# Nanobody changes at the surface of an Aureibaculum SH3b protein

The target was an SH3b domain-containing protein from Aureibaculum, and the sequence used may be just one domain of it.

Target sequence: MKKQIIVLIAVLFSATCSYSQSCPFTSLKVYLIDDGTETNIRATPNGKIVLKLNHEQDYYTVELLALKKEWFKIKTIISIEANDINIPGDIGWIHRSVIGASTRKDVKLLDAPINGTFVGTIEQETGVSVLDVCSDWVKVEFNGSIGWIASEWLCGNPVTTCP

Starting nanobody: QVQLVESGGGLVQAGGSLRLSCAASGFTFGKFISYWYRQAPGKEREWVAAISARGSYTRYADSVKGRFTISRDNAKNTVYLQMNSLKPEDTAVYYCNVRRFSRSDLFLFYWGQGTQVTVSA

Backbone model:
Amino acid sequence: MKKQIIVLIAVLFSATCSYSQSCPFTSLKVYLIDDGTETNIRATPNGKIVLKLNHEQDYYTVELLALKKEWFKIKTIISIEANDINIPGDIGWIHRSVIGASTRKDVKLLDAPINGTFVGTIEQETGVSVLDVCSDWVKVEFNGSIGWIASEWLCGNPVTTCP
Amino acid sequence: QVQLVESGGGLVQAGGSLRLSCAASGFTFGKFISYWYRQAPGKEREWVAAISARGSYTRYADSVKGRFTISRDNAKNTVYLQMNSLKPEDTAVYYCNVRRFSRSDLFLFYWGQGTQVTVSA
């Protein structure tokens, strides 16, 4: 058996792991961004619509539980002007493009969780788009910049500053 | 053009009351969450109160809870802060702020110029 063949196999196995970026998390409270249309809640990722949310004079919070590609698993939808909204089937899925949160303090944006390099600073009480969650780190987008913030510095309530 | 104009500030004795107003123009006020902030000399700006777009949900900082009441009148494009049982530590410039979380507006904040509240011992 040639050592050269073993090295090539190891390199190929490393290169084929395109889905290895998944990182579990417990939950994250966030708010919904009004993109100019009703927000669709689906029974499965990219599946049948089971609920539509209207943004005319209301805001919504949800609890993110998991991410599958472009879709966050949610339960518990709270209308800010009313109260809990029941999802048919108790679990729903929402496209990540409508997920937002606000910074609680001036925060550093890192290019990776934990061991990341400084990318920039986001001022307190600044809205950001949420792209991903890994343990207690959140990948965000702000003014074209993408990076990671510790979840403790994000506020998912659009009405308070989460003091 | 967007405007937020605060009024109703002034000098008051401890234990007294004031009612602040913030008149909005140049945007669809009823879609915005409204806030009051304050800043004392040499201190960071701090949040005081918030009210949802239709007015059914309110929150207060612990330091003002039970003494201050935020309200709004969307027909008049105005948000209010009723301040009762005022203390010298409430002395600050009070700012009106409105916020909308929309992709088209990209998390916009509009600020007023502020109104001075001074509470004498």
């Amino acid at each position: 058996m040639k050592k050269q063949i073993i090295v090539l196999i190891a390199v190929l196995f490393s290169a084929t792991c395109s889905y290895s970026q998944s990182c579990p998390f417990t939950s994250l409270k966030v708010y919904l961004i009004d993109d100019g249309t009703e927000t669709n809640i689906r029974a499965t990722p990219n599946g049948k619509i089971v609920l539509k949310l209207n943004h005319e004079q209301d805001y919504y919070t949800v609890e993110l539980l998991a991410l599958k590609k472009e879709w966050f698993k949610i339960k518990t939808i709270i209308s800010i002007e009313a109260n809990d909204i029941n999802i048919p089937g108790d679990i729903g899925w929402i496209h990540r493009s409508v997920i937002g949160a606000s910074t609680r303090k001036d925060v550093k944006l890192l290019d990776a969780p934990i061991n990341g390099t400084f990318v920039g600073t986001i001022e307190q009480e600044t809205g950001v788009s949420v792209l991903d969650v890994c343990s207690d780190w959140v990948k965000v987008e702000f003014n074209g910049s993408i990076g990671w913030i510790a979840s403790e510095w994000l506020c998912g309530n659009p009405v308070t500053t989460c003091p | 053009q967007v405007q937020l104009v605060e009024s109703g500030g002034g000098l008051v004795q401890a234990g007294g009351s004031l009612r602040l107003s913030c008149a909005a123009s140049g945007f669809t006020f009823g879609k915005f969450i409204s806030y009051w902030y304050r800043q004392a000399p040499g201190k960071e700006r701090e949040w005081v109160a918030a009210i949802s777009a239709r007015g059914s949900y309110t929150r207060y900082a612990d330091s003002v809870k039970g003494r201050f009441t935020i309200s709004r009148d969307n027909a008049k494009n105005t948000v209010y802060l009723q301040m009762n049982s005022l203390k010298p530590e409430d002395t600050a410039v009070y700012y009106c702020n409105v916020r909308r979380f929309s992709r088209s507006d990209l998390f916009l904040f509009y600020w007023g110029q502020g109104t001075q509240v001074t509470v004498s011992a």

The site combined acidic target residues (D34, E56, D58, E81 and E125) with aromatic and nonpolar ones (Y31, Y59, I80, P158 and V159). The nanobody met it with all three CDR loops and part of its framework. Numbering runs sequentially along each chain and follows no antibody scheme.

All structures and binding effects here were predicted by computation, and none was measured. Every change was made to the binder, and each design was compared with its parent, the best design up to that point.

## The acidic rim and the patch around target Y59

The first design made the change K31R in CDR1, where the lysine formed a salt bridge with target E56 and a backbone hydrogen bond to target Y59. The modelled interface held about level, and the parent was kept. Arginine preserved both interactions and packed against E56, though binder S102 lost its bond to the target D34 backbone. Either positive side chain apparently served here.

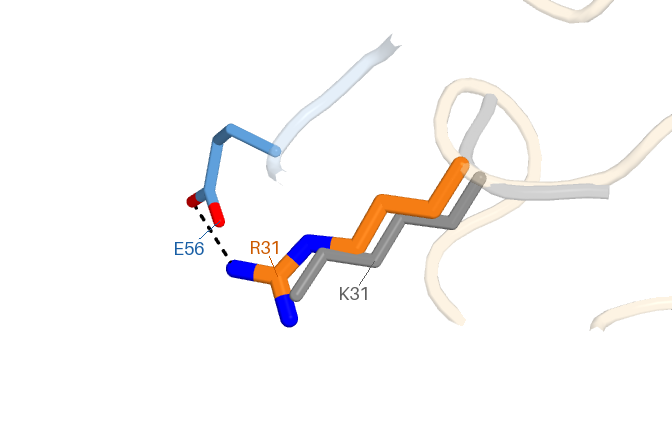
K31R beside target E56, with the old side chain in gray, the new one in orange and target residues in blue. Throughout, dashed lines are the polar contacts of just the one model drawn; the text follows the consensus of the predictions, so the two can differ.

S52E+S56A altered two CDR2 serines that hydrogen-bonded to target E81. The modelled interface deteriorated sharply, and no reliable pose emerged. A glutamate facing E81 could repel it, while alanine has no hydroxyl to offer, but the pairing left the cause unresolved.

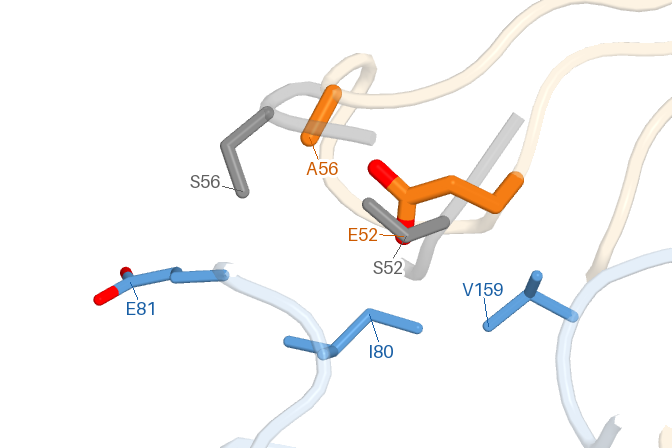
S52E+S56A with target I80, E81 and V159.

F101V replaced a CDR3 ring that lay against target Y31, Y59 and P158, at a position whose backbone bonded to that of target D34. This made little difference to the modelled interface, and the parent stayed. Valine still touched both tyrosines but lost P158 and the backbone bond. Binder I33 and S102 also lost contacts, while binder R100 gained packing on D34. A smaller hydrophobic group seemed enough to cover the tyrosines.

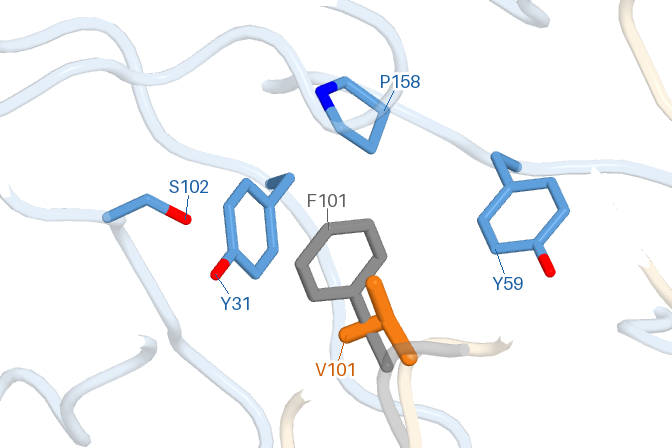
F101V with target Y31, Y59, S102 and P158.

Binder I33, in CDR1, was nestled against target Y59, P158 and V159 before the change I33K. A large deterioration of the modelled interface followed, with no dependable placement of the nanobody. Burying a charge among these nonpolar groups was probably too costly, even on an acidic target.

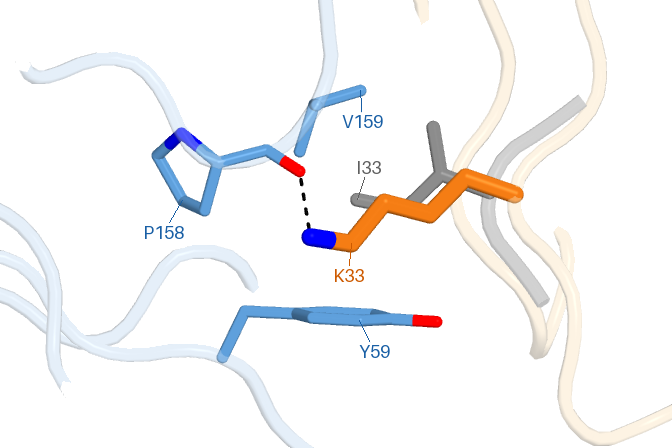
I33K with target Y59, P158 and V159.

S52I+A53V changed neighbouring CDR2 residues that both hydrogen-bonded to target E81, the alanine through its backbone. The modelled interface deteriorated severely, leaving the pose uncertain. Isoleucine could not replace the serine hydroxyl, and the branched side chains may have crowded the loop, although neither was tested alone.

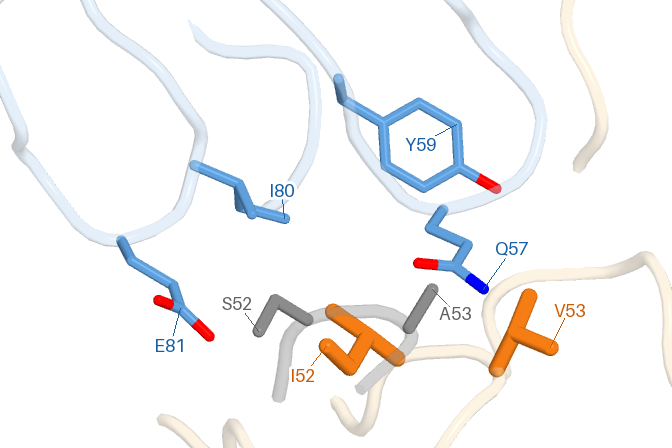
S52I+A53V with target Q57, Y59, I80 and E81.

## The target strand at G127 and the surface around E81

In CDR3, F107P removed a ring that rested on target I33, G127 and V128. The modelled interface deteriorated. Proline reached only G127, and binder S102 lost its bond to target D34. The short, rigid residue may have limited both the reach and the shape of the loop.

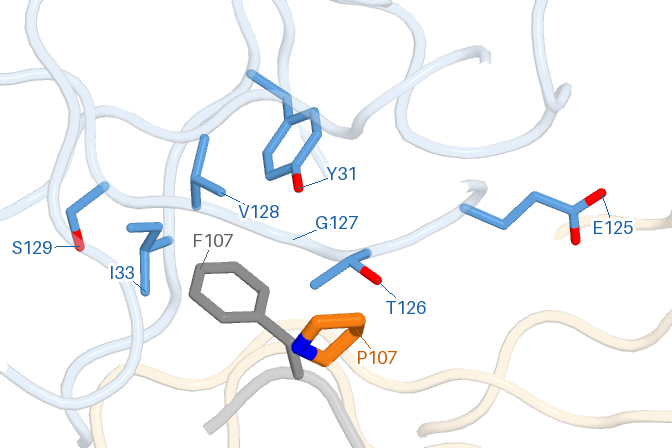
F107P with target I33, E125, G127, V128 and nearby residues.

Y57I exchanged a CDR2 tyrosine that packed against target I80 and V159. With the modelled interface essentially unchanged, the parent was retained. Isoleucine only grazed those residues, suggesting that close packing there contributed little in this parent.

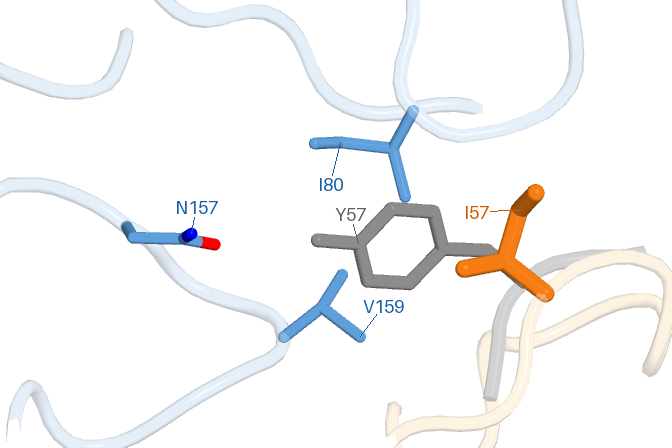
Y57I with target I80, N157 and V159.

A53L+S102P combined a CDR2 position whose backbone bonded to target E81 with a CDR3 serine that bonded to the target D34 backbone. The modelled interface improved, and this design became the parent. Leucine kept the E81 bond and added packing on target Q57, D58 and Y59, while proline made a backbone bond with target D35. The backbone bond to target Y59 passed from binder K31 to binder F101. Leucine may have filled spare room and proline may have steadied CDR3, but their contributions could not be separated.

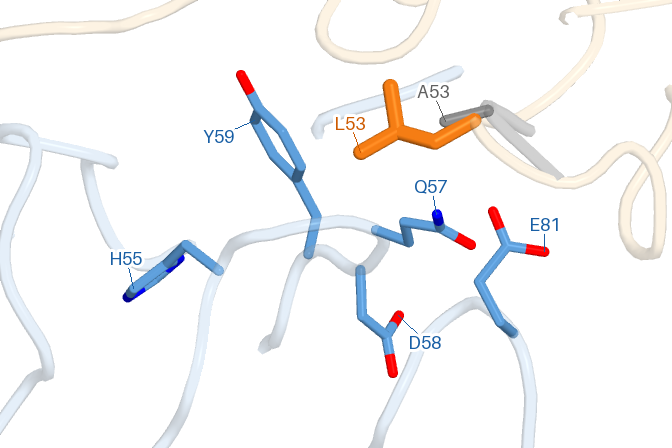
A53L with target H55, Q57, D58, Y59 and E81.

K31H was then tried at the lysine, still paired with target E56. Relative to the new parent, the modelled interface deteriorated. Histidine touched E56 without a salt bridge, as expected of a shorter, mostly neutral side chain. Binder I33 and F101 also slipped off target P158, and F101 lost its bond to target Y59, so the disturbance seemed to spread.

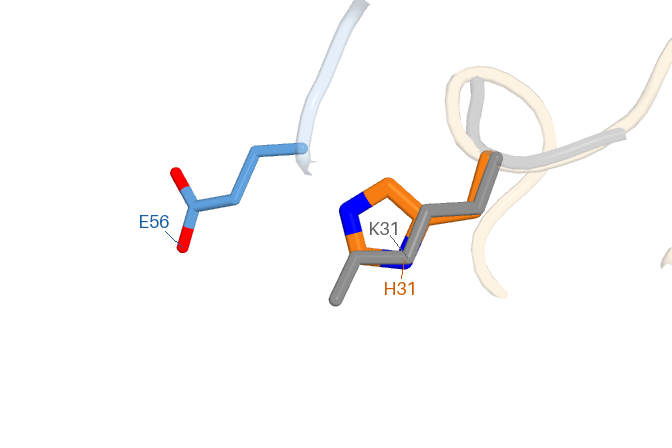
K31H beside target E56.

L53D replaced the leucine lying across target Q57, D58 and Y59. The deterioration in the modelled interface was large, and no convincing pose was found. Aspartate probably gave up the packing while bringing negative charge close to target D58 and E81.

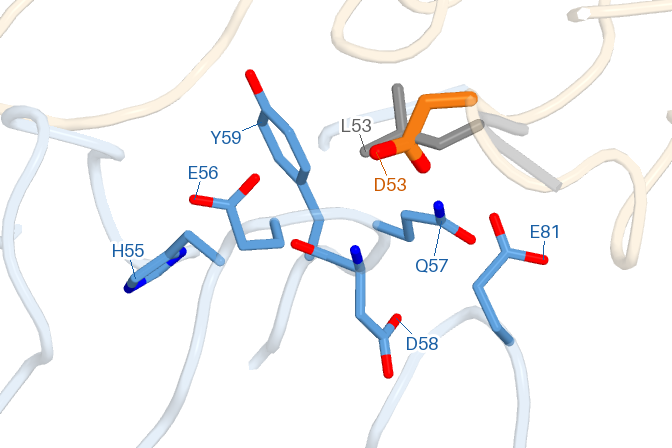
L53D, laid onto the parent's pose, with target Q57, D58, Y59, E81 and nearby residues.

F107M returned to the CDR3 phenylalanine, which in this parent packed only on target G127. The modelled interface improved greatly, and the change was carried forward. Methionine lay against target E125, binder S104 formed a backbone bond with target S129, and binder R100 bonded to the target D34 backbone. Binder K31 switched its salt bridge from E56 to D34. A flexible side chain may have let CDR3 settle along the target strand in a way that neither the ring nor proline allowed.

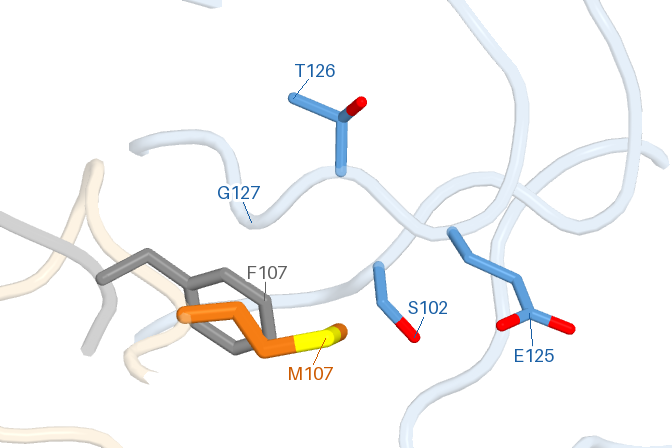
F107M with target S102, E125, T126 and G127.

## Contacts around target D34 and P158

K31H+S52Y changed the lysine now paired with target D34 and the serine bonded to target E81. The modelled interface deteriorated steeply, with no trustworthy pose. Histidine had already been unfavorable alone, and a bulky tyrosine may have compounded that by crowding CDR2.

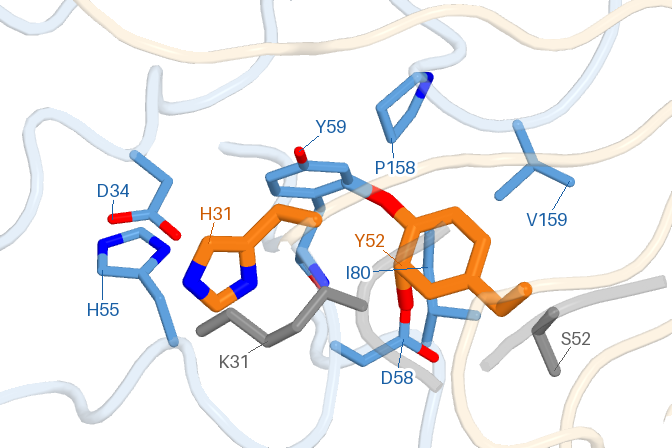
K31H+S52Y with target D34, D58, Y59, I80 and nearby residues.

K31R was tested again, this time on a lysine bridged to target D34. Here the modelled interface deteriorated. Arginine kept that bridge and touched target E56, but binder S104 lost its backbone bond to target S129 and binder M107 left target E125. The larger group, tolerated earlier, may have fitted less well with the rearranged CDR3.

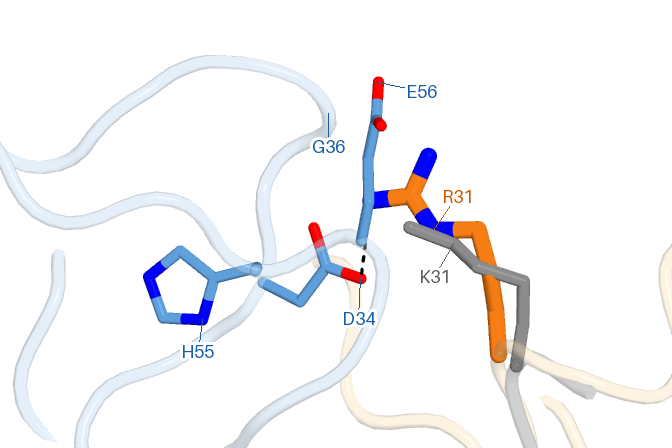
K31R with target D34, G36, H55 and E56.

Y57F+F101Y removed a hydroxyl from one binder ring and added one to another. Y57 had packed on target I80, V159 and T160 and hydrogen-bonded to N157, while F101 covered target Y31, Y59 and P158. The result was a deterioration of the modelled interface. Both rings kept their packing, but the N157 bond disappeared and Y101 gained one to the P158 backbone. Binder K31 also regained its bridge to target E56, and M107 touched target T126. These contacts did not clearly explain the decline.

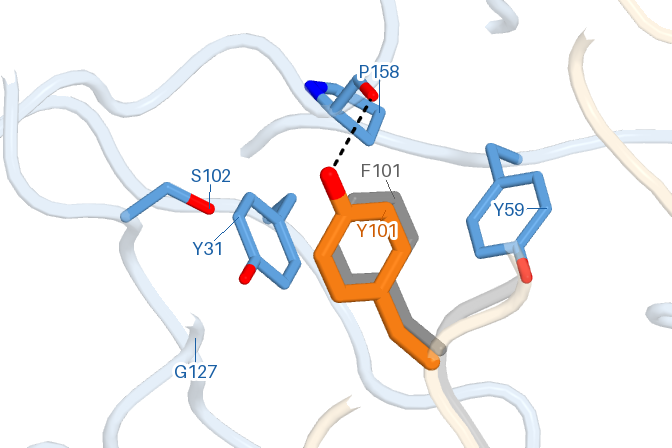
F101Y with target Y31, Y59, S102, G127 and P158.

G55K+F101D altered a CDR2 glycine that only brushed target E81, along with the ring covering target Y31, Y59 and P158. The modelled interface deteriorated drastically, and the pose could not be established. Aspartate would put a charge on a patch where valine had sufficed, and losing glycine might strain the CDR2 turn. Either could have been responsible.

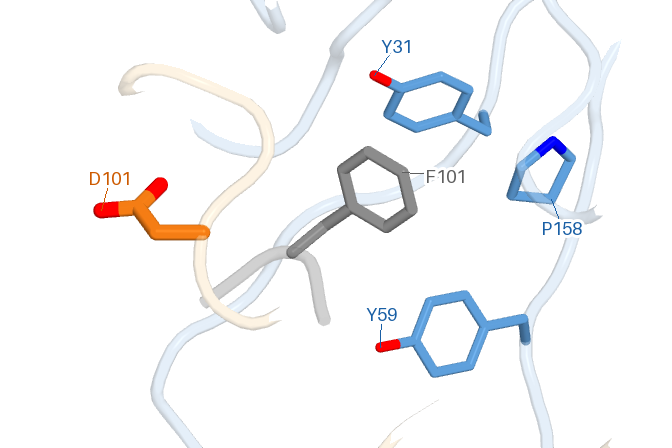
F101D with target Y31, Y59 and P158.

## CDR3 and the surface around target S129 and E125

L106I changed the branching of a CDR3 residue that had only a glancing contact with target G127. The modelled interface deteriorated by a wide margin. Isoleucine made no lasting target contact, binder R100 lost its bond to the target D34 backbone, and binder A50 left target V159. Binder K31 moved from D34 back to E56, and M107 gained target T126. Branching next to the backbone may have reshaped the loop.

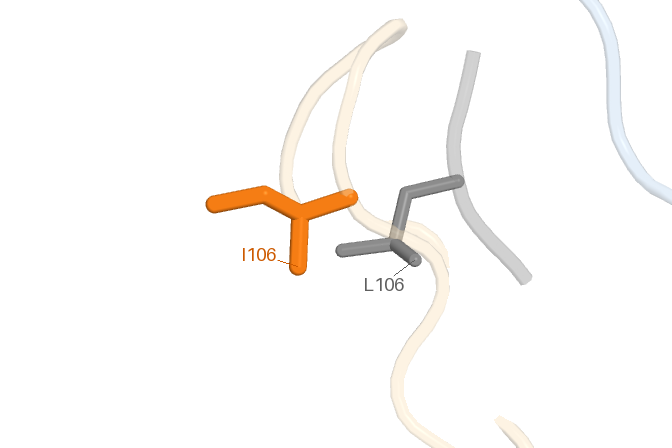
L106I, with no target residue close enough to be drawn.

R100W+S104F replaced two polar CDR3 residues: an arginine bridged to target D34, and a serine bonded to target S129 through both backbone and side chain. Together they made the modelled interface deteriorate. Tryptophan scarcely reached target Y59, whereas phenylalanine spread over target I33, V98, I99, G100, V128 and S129. Binder K31 again traded D34 for E56, and binder I33 and Y35 lost target P158. The added packing apparently did not repay the lost polar interactions, though neither change was isolated.

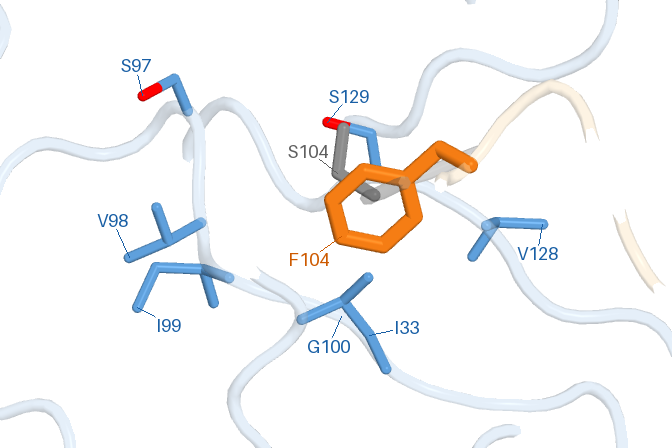
S104F with target I33, V98, I99, G100, V128, S129 and S97.

Y35R replaced a CDR1 tyrosine that packed on target V159 and hydrogen-bonded to the backbone of P158 and V159. The modelled interface improved, and the design replaced its parent. Arginine formed a salt bridge with target E125 while bonding to the backbone of target V159 and T160. Binder Y37 gained packing on E125 and binder D105 a backbone bond to target S129, although K31 lost its D34 bridge and Y57 left T160. Arginine's length and charge probably let it link the acid to the nearby carbonyls.

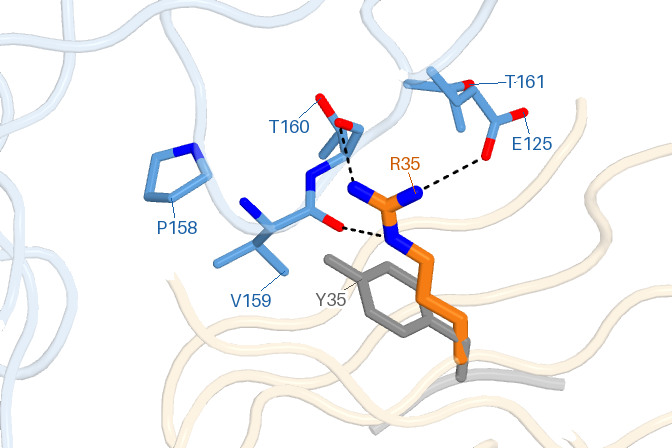
Y35R with target E125, P158, V159, T160 and T161.

## What the predictions favor at this site

The best design overall carried Y35R+A53L+S102P+F107M. Its modelled interface was greatly improved over the start and was predicted with confidence.

Final nanobody: QVQLVESGGGLVQAGGSLRLSCAASGFTFGKFISRWYRQAPGKEREWVAAISLRGSYTRYADSVKGRFTISRDNAKNTVYLQMNSLKPEDTAVYYCNVRRFPRSDLMLFYWGQGTQVTVSA

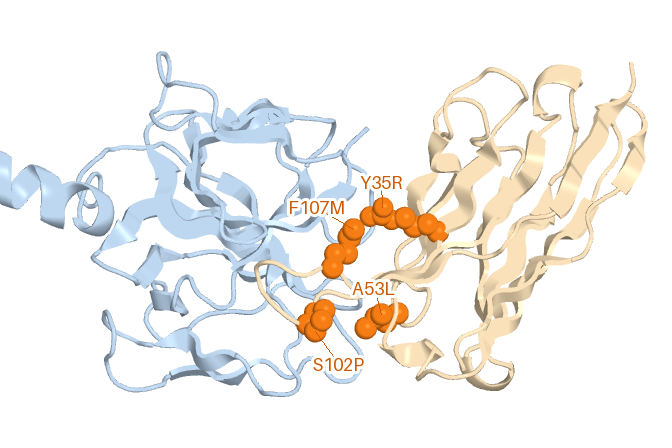
The final complex, with the target in pale blue, the binder in pale orange and side chains that differ from the start as orange spheres.

The predictions favored a hydrophobic centre with polar anchors around it. Binder I33 and F101 covered the patch around target Y59 and P158, with L53 alongside. These positions called for nonpolar side chains, and every design that charged one of them deteriorated badly.

At the edges, the favored arrangement set binder R35 and R99 against target E125, R100 against target D34, and S104 along target S129. Binder S52, R54 and S56 held target E81 through hydrogen bonds. A small polar residue looks safest at binder position 52, although its replacements were only tested alongside other changes.

Loop shape also appeared to matter. The predictions preferred methionine at binder position 107, leucine at 106 and lysine at 31, even though none held a steady target contact in the final model. They argue against burying charge in the centre, placing acids near target D58 and E81, or trading polar anchors for bulk, and for rechecking even conservative changes whenever CDR3 shifts.